Changes to an antibody Fv against an anti-sigma factor antagonist

The target was an anti-sigma factor antagonist from Bacteria candidate phyla: MRFTVEIRDGVLLVSLLADLTFDWFMEFDEQIRQALAPQVTHGILDLSRAHHLDSSGLGVIARLHRDLKARGGGLILAGVVPPIDNLLQMVGFHHHLRMYPTLEEALATLRLAPRTPQN

Starting Fv, with heavy chain (HC) and light chain (LC) each numbered sequentially: VH: QVQLVQSGAEVRKPGASTKVSCKASGYTSTNYIMHWVRQAPGQGLEWMGIIYPRGGSPTYAQKLQGRVTMTRDTSTSTVYMELSSLRSEDTAVYYCARNLNPYYQFQWTIGYWGQGTLVTVSS VL: QSVLTQPSSVSGTPGQRVTISCSGSSSNILVAGVNWYQQLPGTAPKLLIYGNNKRPSGVPDRFSGSKSGTSASLAISGLQSEDEADYYCAAMDVLEYASVFGGGTKLTVL

A model of the two together, with the target as the first chain:
């Protein structure tokens, strides 16, 4: 399993478990499209377990953000730390969508309950 | 040899729709992205979108979203592009084109082009 | 309104070397690279260079490409009359999730 998708309180939550690259981005795009029921306007993409994104992965992330913006919301990126942070800023993502170092910070911006602390 | 053969030239009135076909041969068509690109008379190339080799969602250029539909018939190795609510500025040669490599190794590199289909929109 | 910027025309005489520039951005040429297409009068475009500098089978080695940062260049050495055509650079733009083209460069062989 290379990613997870769920809806929590009407928000799309996606976690990458591996680098989002050309070899599986189509499966990712298909499952995200199936999860985007009309009422879903906001999403969080957790990048904390990814170390690299190629142009396919970057493109699909940008498309997801644009799809959510068209619904009146947008995509928030979580787990944005070096080296992913450097890559996203070089391409210009920081001008277009919100990015946070942790999932908990991203959840807070949408008023989602934080997960129970464990460490 | 790779061949992409498109349907013939069309004349349409404003507000109508057009549907251009592109039949592929000489390769396994279900392994490749197909692009659509148009070129207005005397103008440059404009990318319109792609359709994936399997039943994935097409991706369309944002300016055409809502007016364009791309479909695939795998049994006949044919792809289609339909453009609705035609305007005079949609007058162009419409090209289908195959991605260079299978499985997106060189992401979105057009390798082979069809002969083009002139669609003229006039009143 | 081309996303990639090319000169509108260049010219040369047979045997000369000419170059065609292409200027893009960090969301396209820098991160995704550049391809080049040749369009002879009245014909469909043909892939000339891919992956910045690679030639598909059948393209003569007098055609070469390069990339530096957000800019790219196509060079044609030993210019021939049959090289008279329009030349387009192209790239994927990852922020737009689209392919983008330059405006095209008309090469005239004098």
């Amino acid at each position: 399993m290379r990613f997870t998708v769920e809806i929590r309180d009407g928000v799309l939550l996606v976690s990458l478990l591996a680098d989002l690259t050309f070899d599986w981005f189509m499966e990712f795009d298909e499952q995200i499209r199936q999860a985007l029921a009309p009422q879903v306007t906001h999403g969080i993409l957790d990048l904390s377990r990814a170390h690299h994104l190629d142009s396919s992965g970057l493109g699909v992330i940008a498309r997801l953000h644009r799809d959510l913006k068209a619904r009146g919301g947008g995509l928030i990126l979580a787990g944005v730390v070096p080296p992913i942070d450097n890559l996203l800023q070089m391409v210009g993502f920081h001008h277009h969508l919100r990015m946070y170092p942790t999932l908990e910070e991203a959840l807070a911006t949408l008023r989602l309950a934080p997960r129970t602390p464990q460490n | 040899q790779v061949q992409l053969v498109q349907s013939g030239a069309e004349v349409r009135k404003p507000g109508a729709s057009t549907k251009v076909s592109c039949k592929a041969s000489g390769y396994t068509s279900t392994n490749y992205i197909m692009h659509w690109v148009r070129q207005a008379p005397g103008q440059g190339l404009e990318w319109m979108g792609i359709i994936y080799p399997r039943g994935g969602s097409p991706t369309y250029a944002q300016k055409l979203q809502g007016r364009v539909t791309m479909t695939r018939d795998t049994s006949t190795s044919t792809v289609y592009m339909e453009l609705s609510s035609l305007r005079s500025e949609d007058t162009a040669v419409y090209y289908c084109a195959r991605n260079l490599n299978p499985y997106y190794q060189f992401q979105w590199t057009i390798g082979y082009w069809g002969q083009g289909t002139l669609v003229t929109v006039s009143s | 309104q081309s996303v990639l910027t090319q000169p509108s025309s260049v010219s040369g005489t047979p045997g000369q070397r000419v170059t065609i520039s292409c200027s893009g951005s960090s969301s396209n040429i820098l991160v995704a690279g550049v391809n080049w297409y040749q369009q002879l009068p009245g014909t469909a475009p043909k892939l000339l260079i891919y992956g910045n500098n690679k030639r598909p089978s059948g393209v003569p080695d007098r055609f070469s490409g390069s990339k530096s940062g957000t800019s790219a260049s196509l060079a044609i050495s030993g210019l021939q009359s049959e090289d008279e055509a329009d030349y387009y650079c192209a790239a994927m733009d990852v922020l737009e999730y689209a392919s983008v083209f330059g405006g095209g460069t008309k090469l005239t062989v004098l």

All structures and outcomes here were predicted by computation, and none was measured in an assay.

Step 1 was HC I33E+Q107E. I33 had no stable contact, and Q107 grazed target S55 and S56. After the change, the binder was predicted to hold on far more loosely than the starting design. No reliable pose emerged, perhaps because the new carboxylates were costly to bury.

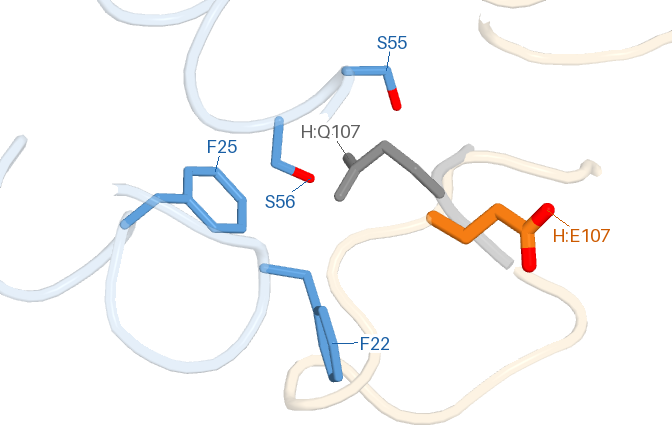
HC Q107E overlaid on the earlier pose, with the old side chain gray, the new one orange, and target F22, F25, S55 and S56 blue. In every panel, a dashed line is a polar contact in that particular model; the discussion ignores those that don't recur across predictions.

Step 2 was HC S57P with LC V31I+A32F. S57 brushed target R33 and R63, V31 rested on target V91, and A32 just reached target S55. The changes rendered the binder more potent in predicted binding, and this became the working design. I31 now spanned target S55, L58 and V91, F32 packed against target S55, and P57 stayed peripheral. The larger hydrophobic side chains probably filled spare room, though no change was tested alone.

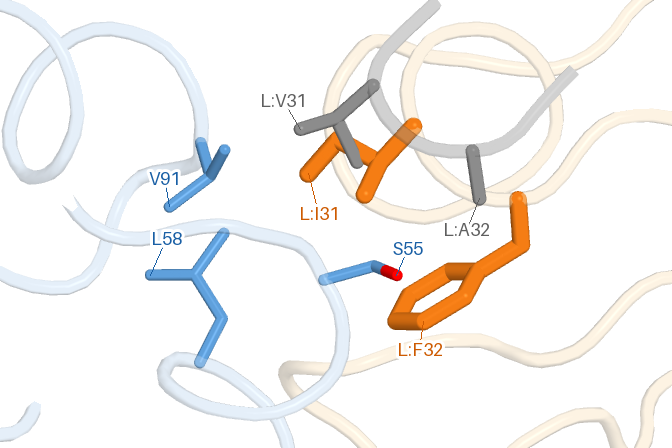
LC V31I+A32F with target S55, L58 and V91.

Step 3 was HC Y103N+Q105N. Y103 lay against target M26 and hydrogen-bonded to target R63, while Q105 had no lasting contact. With the pair introduced, binding was predicted to improve, and both were kept. The asparagines touched little, but HC Y104 gained packing on target F25, and HC F106 on target V60. Smaller neighbours may have let these rings settle in.

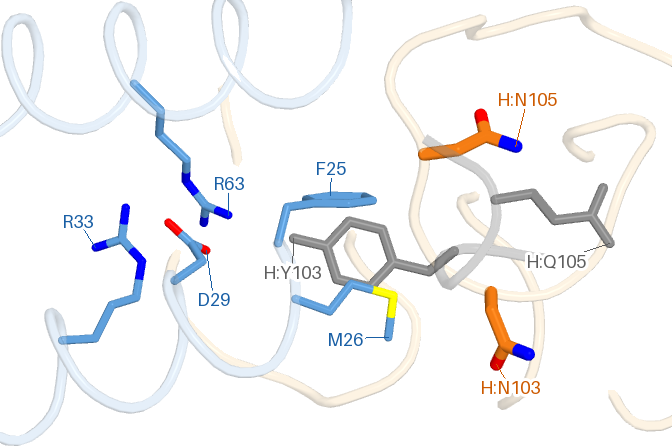
HC Y103N+Q105N with target F25, M26 and R63.

Step 4 was HC P57Q with LC V94E+Y97Q. P57 grazed target R63, V94 sat on target L58 and F93, and Y97 lay along target A62, R63 and R66. The variant's affinity was estimated to be far lower than the working design's. Its pose was uncertain. A charge facing hydrophobic residues and the loss of a ring were both plausible causes.

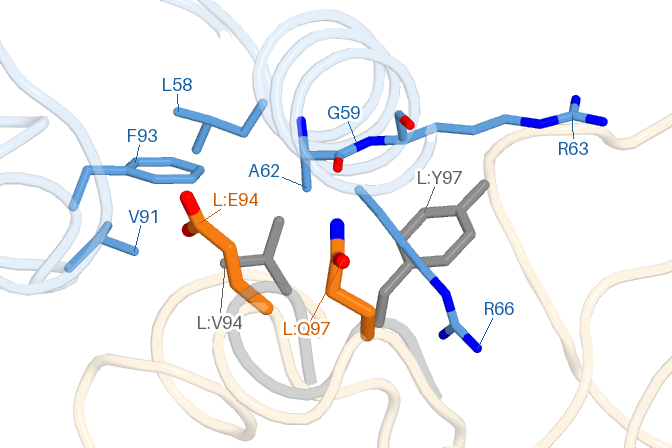
LC V94E+Y97Q overlaid on the earlier pose, with target L58, A62, R63, R66 and F93.

Step 5 was LC S26N. The serine packed against target M90 and hydrogen-bonded to its backbone. The change was predicted to benefit binding and was carried forward. Asparagine made the same contacts, so they did not explain the gain.

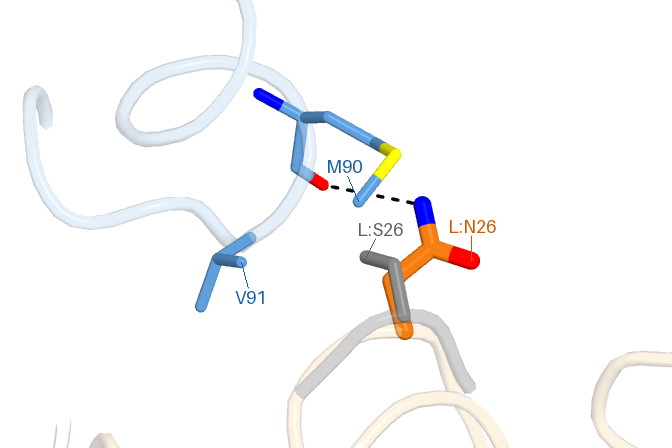
LC S26N with target M90 and V91.

Step 6 was LC L30E, at a leucine resting on target M90. As I read the prediction, it was a large loss for binding. Glutamate found no steady partner, and a new hydrogen bond from HC Y104 to target D29 did not compensate. The methionine probably needed a nonpolar neighbour.

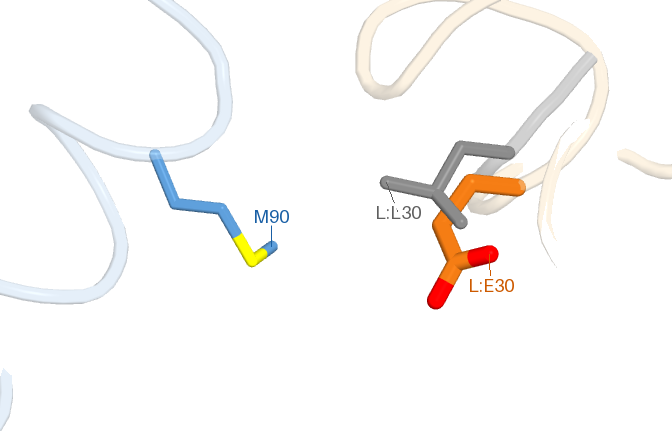
LC L30E with target M90.

Step 7 was HC Y104W with LC N26L+Y97D. Y104 covered target F25 and M26, N26 bonded to the target M90 backbone, and Y97 met target A62, R63 and R66. Afterwards, the modelled binder held on far more loosely than the working design. It could not be placed with confidence. Extra bulk, a lost hydrogen bond or a lost ring could each have contributed.

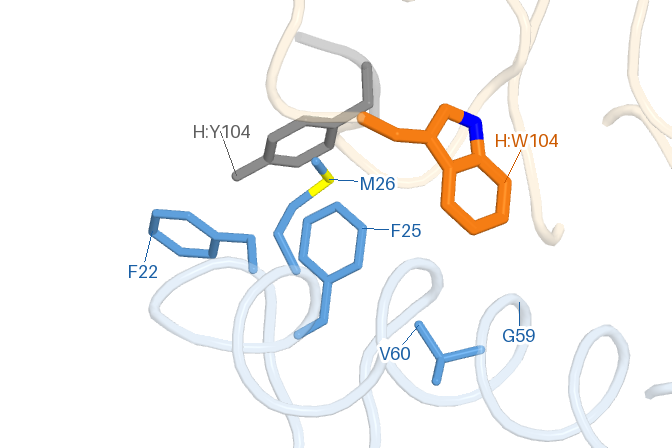
HC Y104W with target F22, F25 and M26.

Step 8 was HC P57S+N103Y with LC F32A, all returns to starting residues. P57 skimmed target R33 and R63, N103 grazed target M26, and F32 leaned on target S55. This rendered the binder less potent in predicted binding. The S57 backbone bonded to target R63 and Y103 regained target M26, but A32 hardly reached target S55. HC F106, LC V94 and LC Y97 lost target V60, F93 and A62 respectively, suggesting that packing outweighed the added hydrogen bonds.

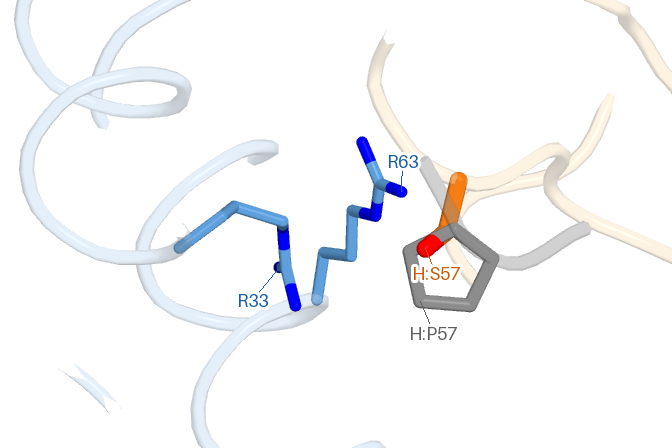
HC P57S with target R33 and R63.

Step 9 was HC G56Y+P57M with LC I31L. G56 brushed target R33, P57 brushed target R33 and R63, and I31 packed against target S55, L58 and V91. With these introduced, binding was expected to weaken greatly. Y56 reached target F25, M26, D29 and E30 and hydrogen-bonded to target D29 and R63. M57 stayed marginal, and L31 moved to target M90 and V91. The pose shifted, so the new contacts may have come at the expense of the overall fit.

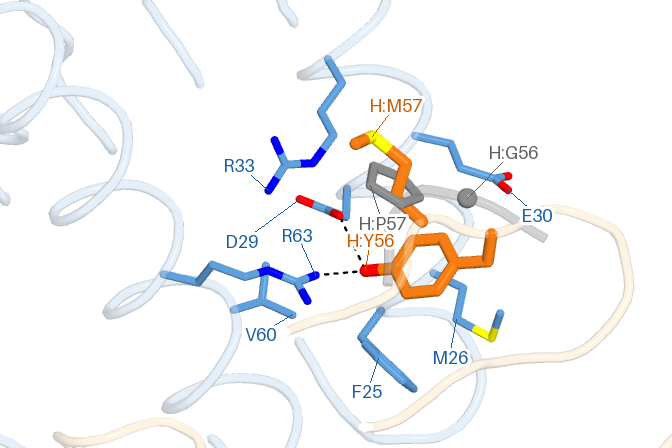
HC G56Y+P57M, with the old binder overlaid on the new pose, beside target F25, M26, D29, E30 and R63.

Step 10 was HC Y104M+F106Y. Y104 lay on target F25 and M26, and F106 nestled against target F25, S56, G59 and V60. Affinity was estimated to be far below the working design's. M104 kept its partners, whereas Y106 lost steady contact. The added hydroxyl probably suited this largely nonpolar site poorly, though it was not tested alone.

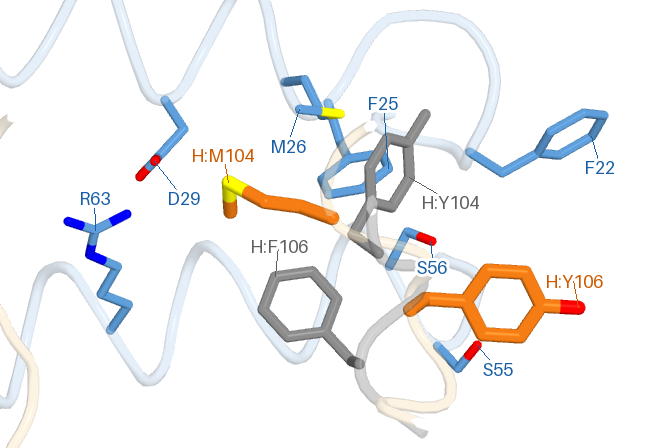
HC Y104M+F106Y with target F25, M26 and S56.

Step 11 was HC R54H. The arginine rested on target M26 and formed a salt bridge with target E30. The change was predicted to be strongly detrimental to binding. Histidine kept the packing but not the bridge, probably being too short and mostly uncharged. LC I31 and L95 also lost some packing.

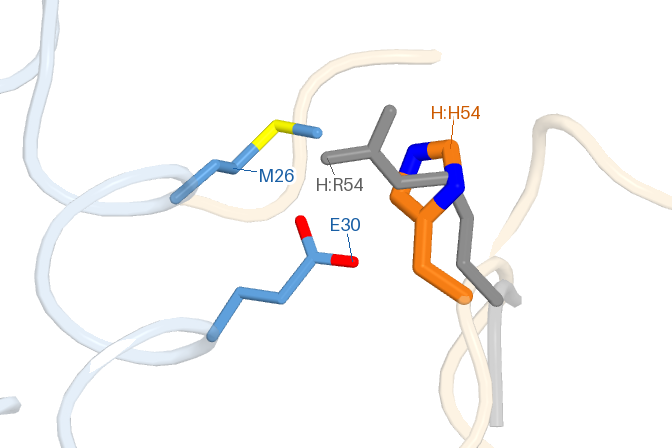
HC R54H with target M26 and E30.

Step 12 was HC Y52G, at a tyrosine lying against target R63. I saw the computed result as a large loss for binding. Glycine made no stable contact, and LC I31 slipped off target S55. The ring likely supported the arginine, and glycine may also have loosened the loop.

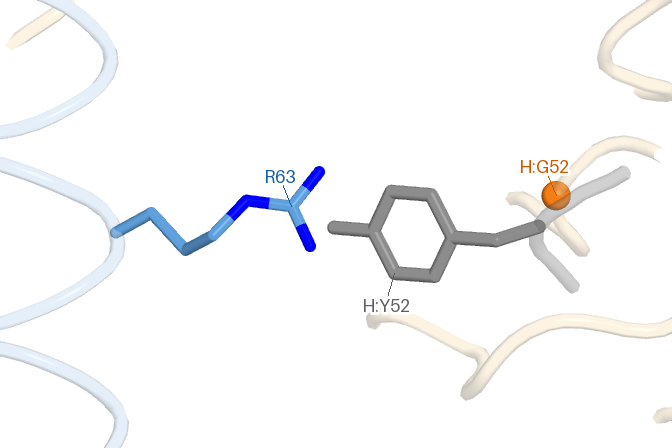
HC Y52G with target R63.

Step 13 was LC S27I+Y97S. S27 just reached target V91, and Y97 covered target A62, R63 and R66. After these changes, the binder's predicted hold was far looser than the working design's. No dependable pose was found. Serine presumably could not replace the ring's broad surface, although I27 may also have interfered.

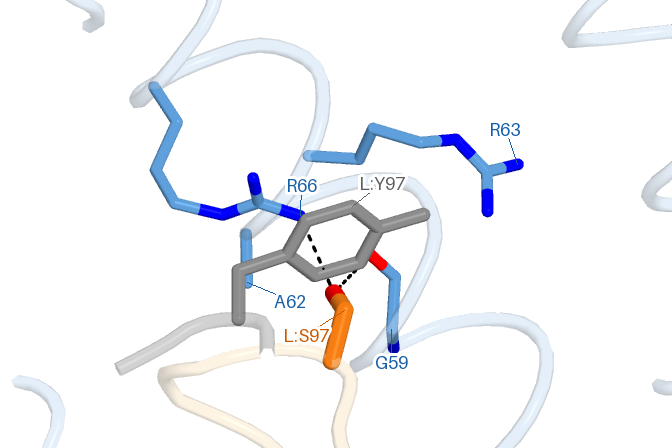
LC Y97S with target A62, R63 and R66.

Step 14 was LC I31H, where isoleucine contacted target S55, L58 and V91. It rendered the modelled binder far less potent at binding. The pose was unresolved, and a flat, polar imidazole seemed a poor match for this mostly aliphatic patch.

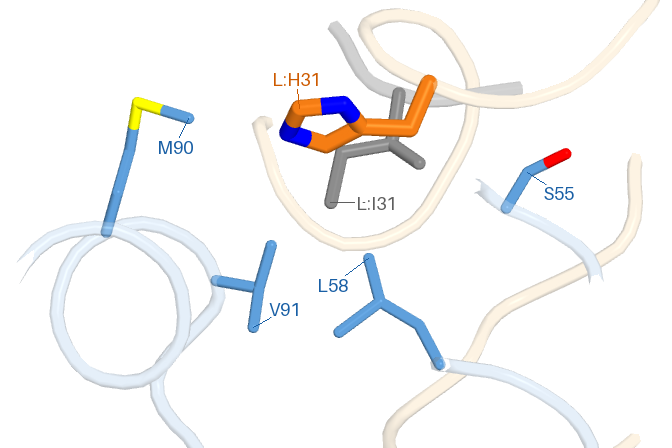
LC I31H with target S55, L58, M90 and V91.

Step 15 was LC E96D, at a glutamate with no persistent contact. With it introduced, binding was predicted to stay about the same, and the working design kept E96. The D96 backbone hydrogen-bonded to target R66, but the side chain probably mattered little in either form.

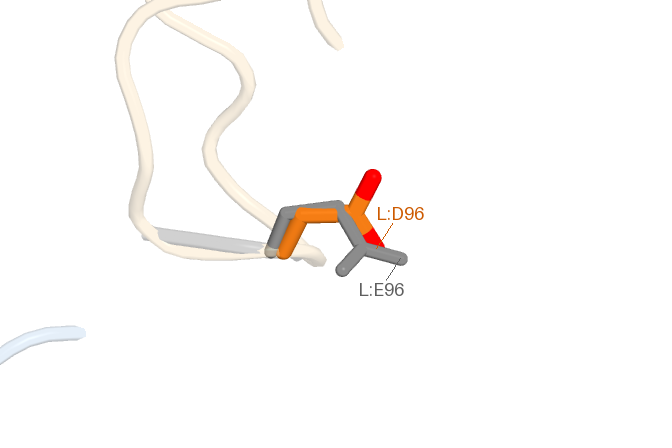
LC E96D, with no target residue near enough to draw.

Step 16 was HC Y104F with LC S27L+Y97T. Y104 sat on target F25 and M26, S27 grazed target V91, and Y97 lay along target A62, R63 and R66. Estimated affinity was far lower than the working design's, and the pose was unreliable. Every variant lacking Y97 had fared this way, which implicated the ring, although other changes always accompanied its removal.

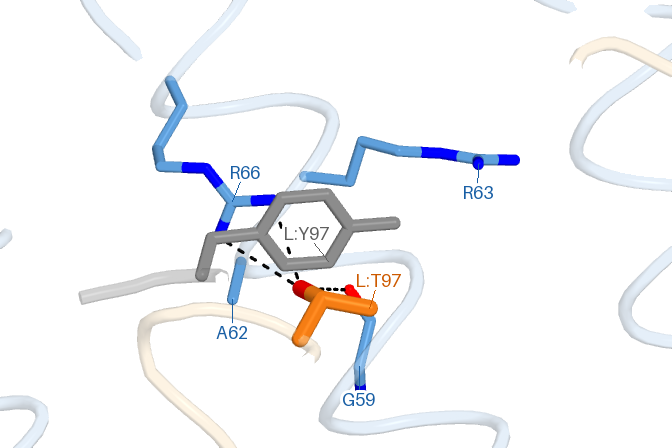
LC Y97T with target A62, R63 and R66.

Step 17 was HC P57W+T59K+F106I. P57 skimmed target R33 and R63, T59 brushed target R66, and F106 fitted against target F25, S56, G59 and V60. The set was predicted to be highly detrimental to binding. No clear pose formed. Crowding by tryptophan, a lysine near a target arginine and the missing phenyl ring were all possible reasons.

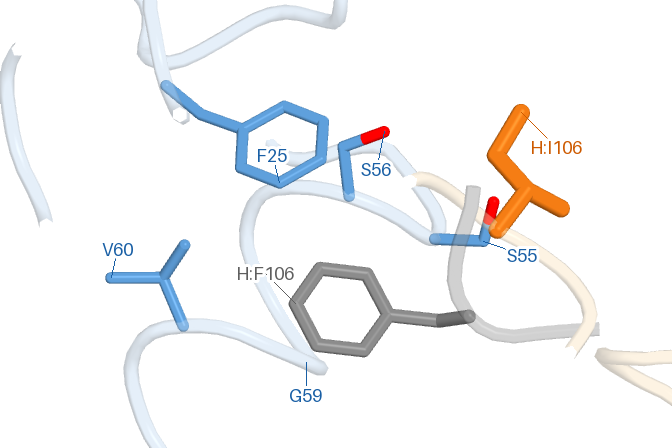
HC F106I overlaid on the earlier pose, with target F25, S56, G59 and V60.

The best design was the one reached in step 5, carrying HC S57P+Y103N+Q105N and LC S26N+V31I+A32F. It was predicted to bind far better than the start, with a confidently modelled interface.

Its sequence was: VH: QVQLVQSGAEVRKPGASTKVSCKASGYTSTNYIMHWVRQAPGQGLEWMGIIYPRGGPPTYAQKLQGRVTMTRDTSTSTVYMELSSLRSEDTAVYYCARNLNPNYNFQWTIGYWGQGTLVTVSS VL: QSVLTQPSSVSGTPGQRVTISCSGSNSNILIFGVNWYQQLPGTAPKLLIYGNNKRPSGVPDRFSGSKSGTSASLAISGLQSEDEADYYCAAMDVLEYASVFGGGTKLTVL

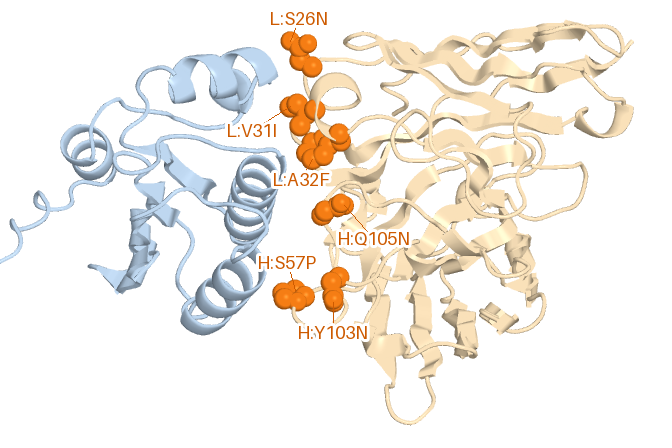
The whole final complex, with the target pale blue, the binder pale orange, and side chains that differ from the start as orange spheres.

Overall, the predictions favored nonpolar side chains at LC L30, I31, V94 and L95, facing target L58, M90, V91 and F93. Beside them, asparagine was preferred to serine at LC 26, bonding to the target M90 backbone, and LC F32 covered target S55. Aromatic rings appeared to carry much of the rest: HC Y104 and F106 over target F25, M26, G59 and V60, and HC Y52 and LC Y97 against target R63. Arginine was favored at HC 54, opposite target E30, while HC Y60 and Q65 supplied hydrogen bonds to target R66 that no step tested.

The predictions argued against charged or polar side chains on the hydrophobic patch, against replacing those rings, and against trading established packing for extra hydrogen bonds. They favored adding hydrophobic bulk around LC 31 and 32 and keeping small residues on either side of HC Y104, though both lessons came from grouped changes.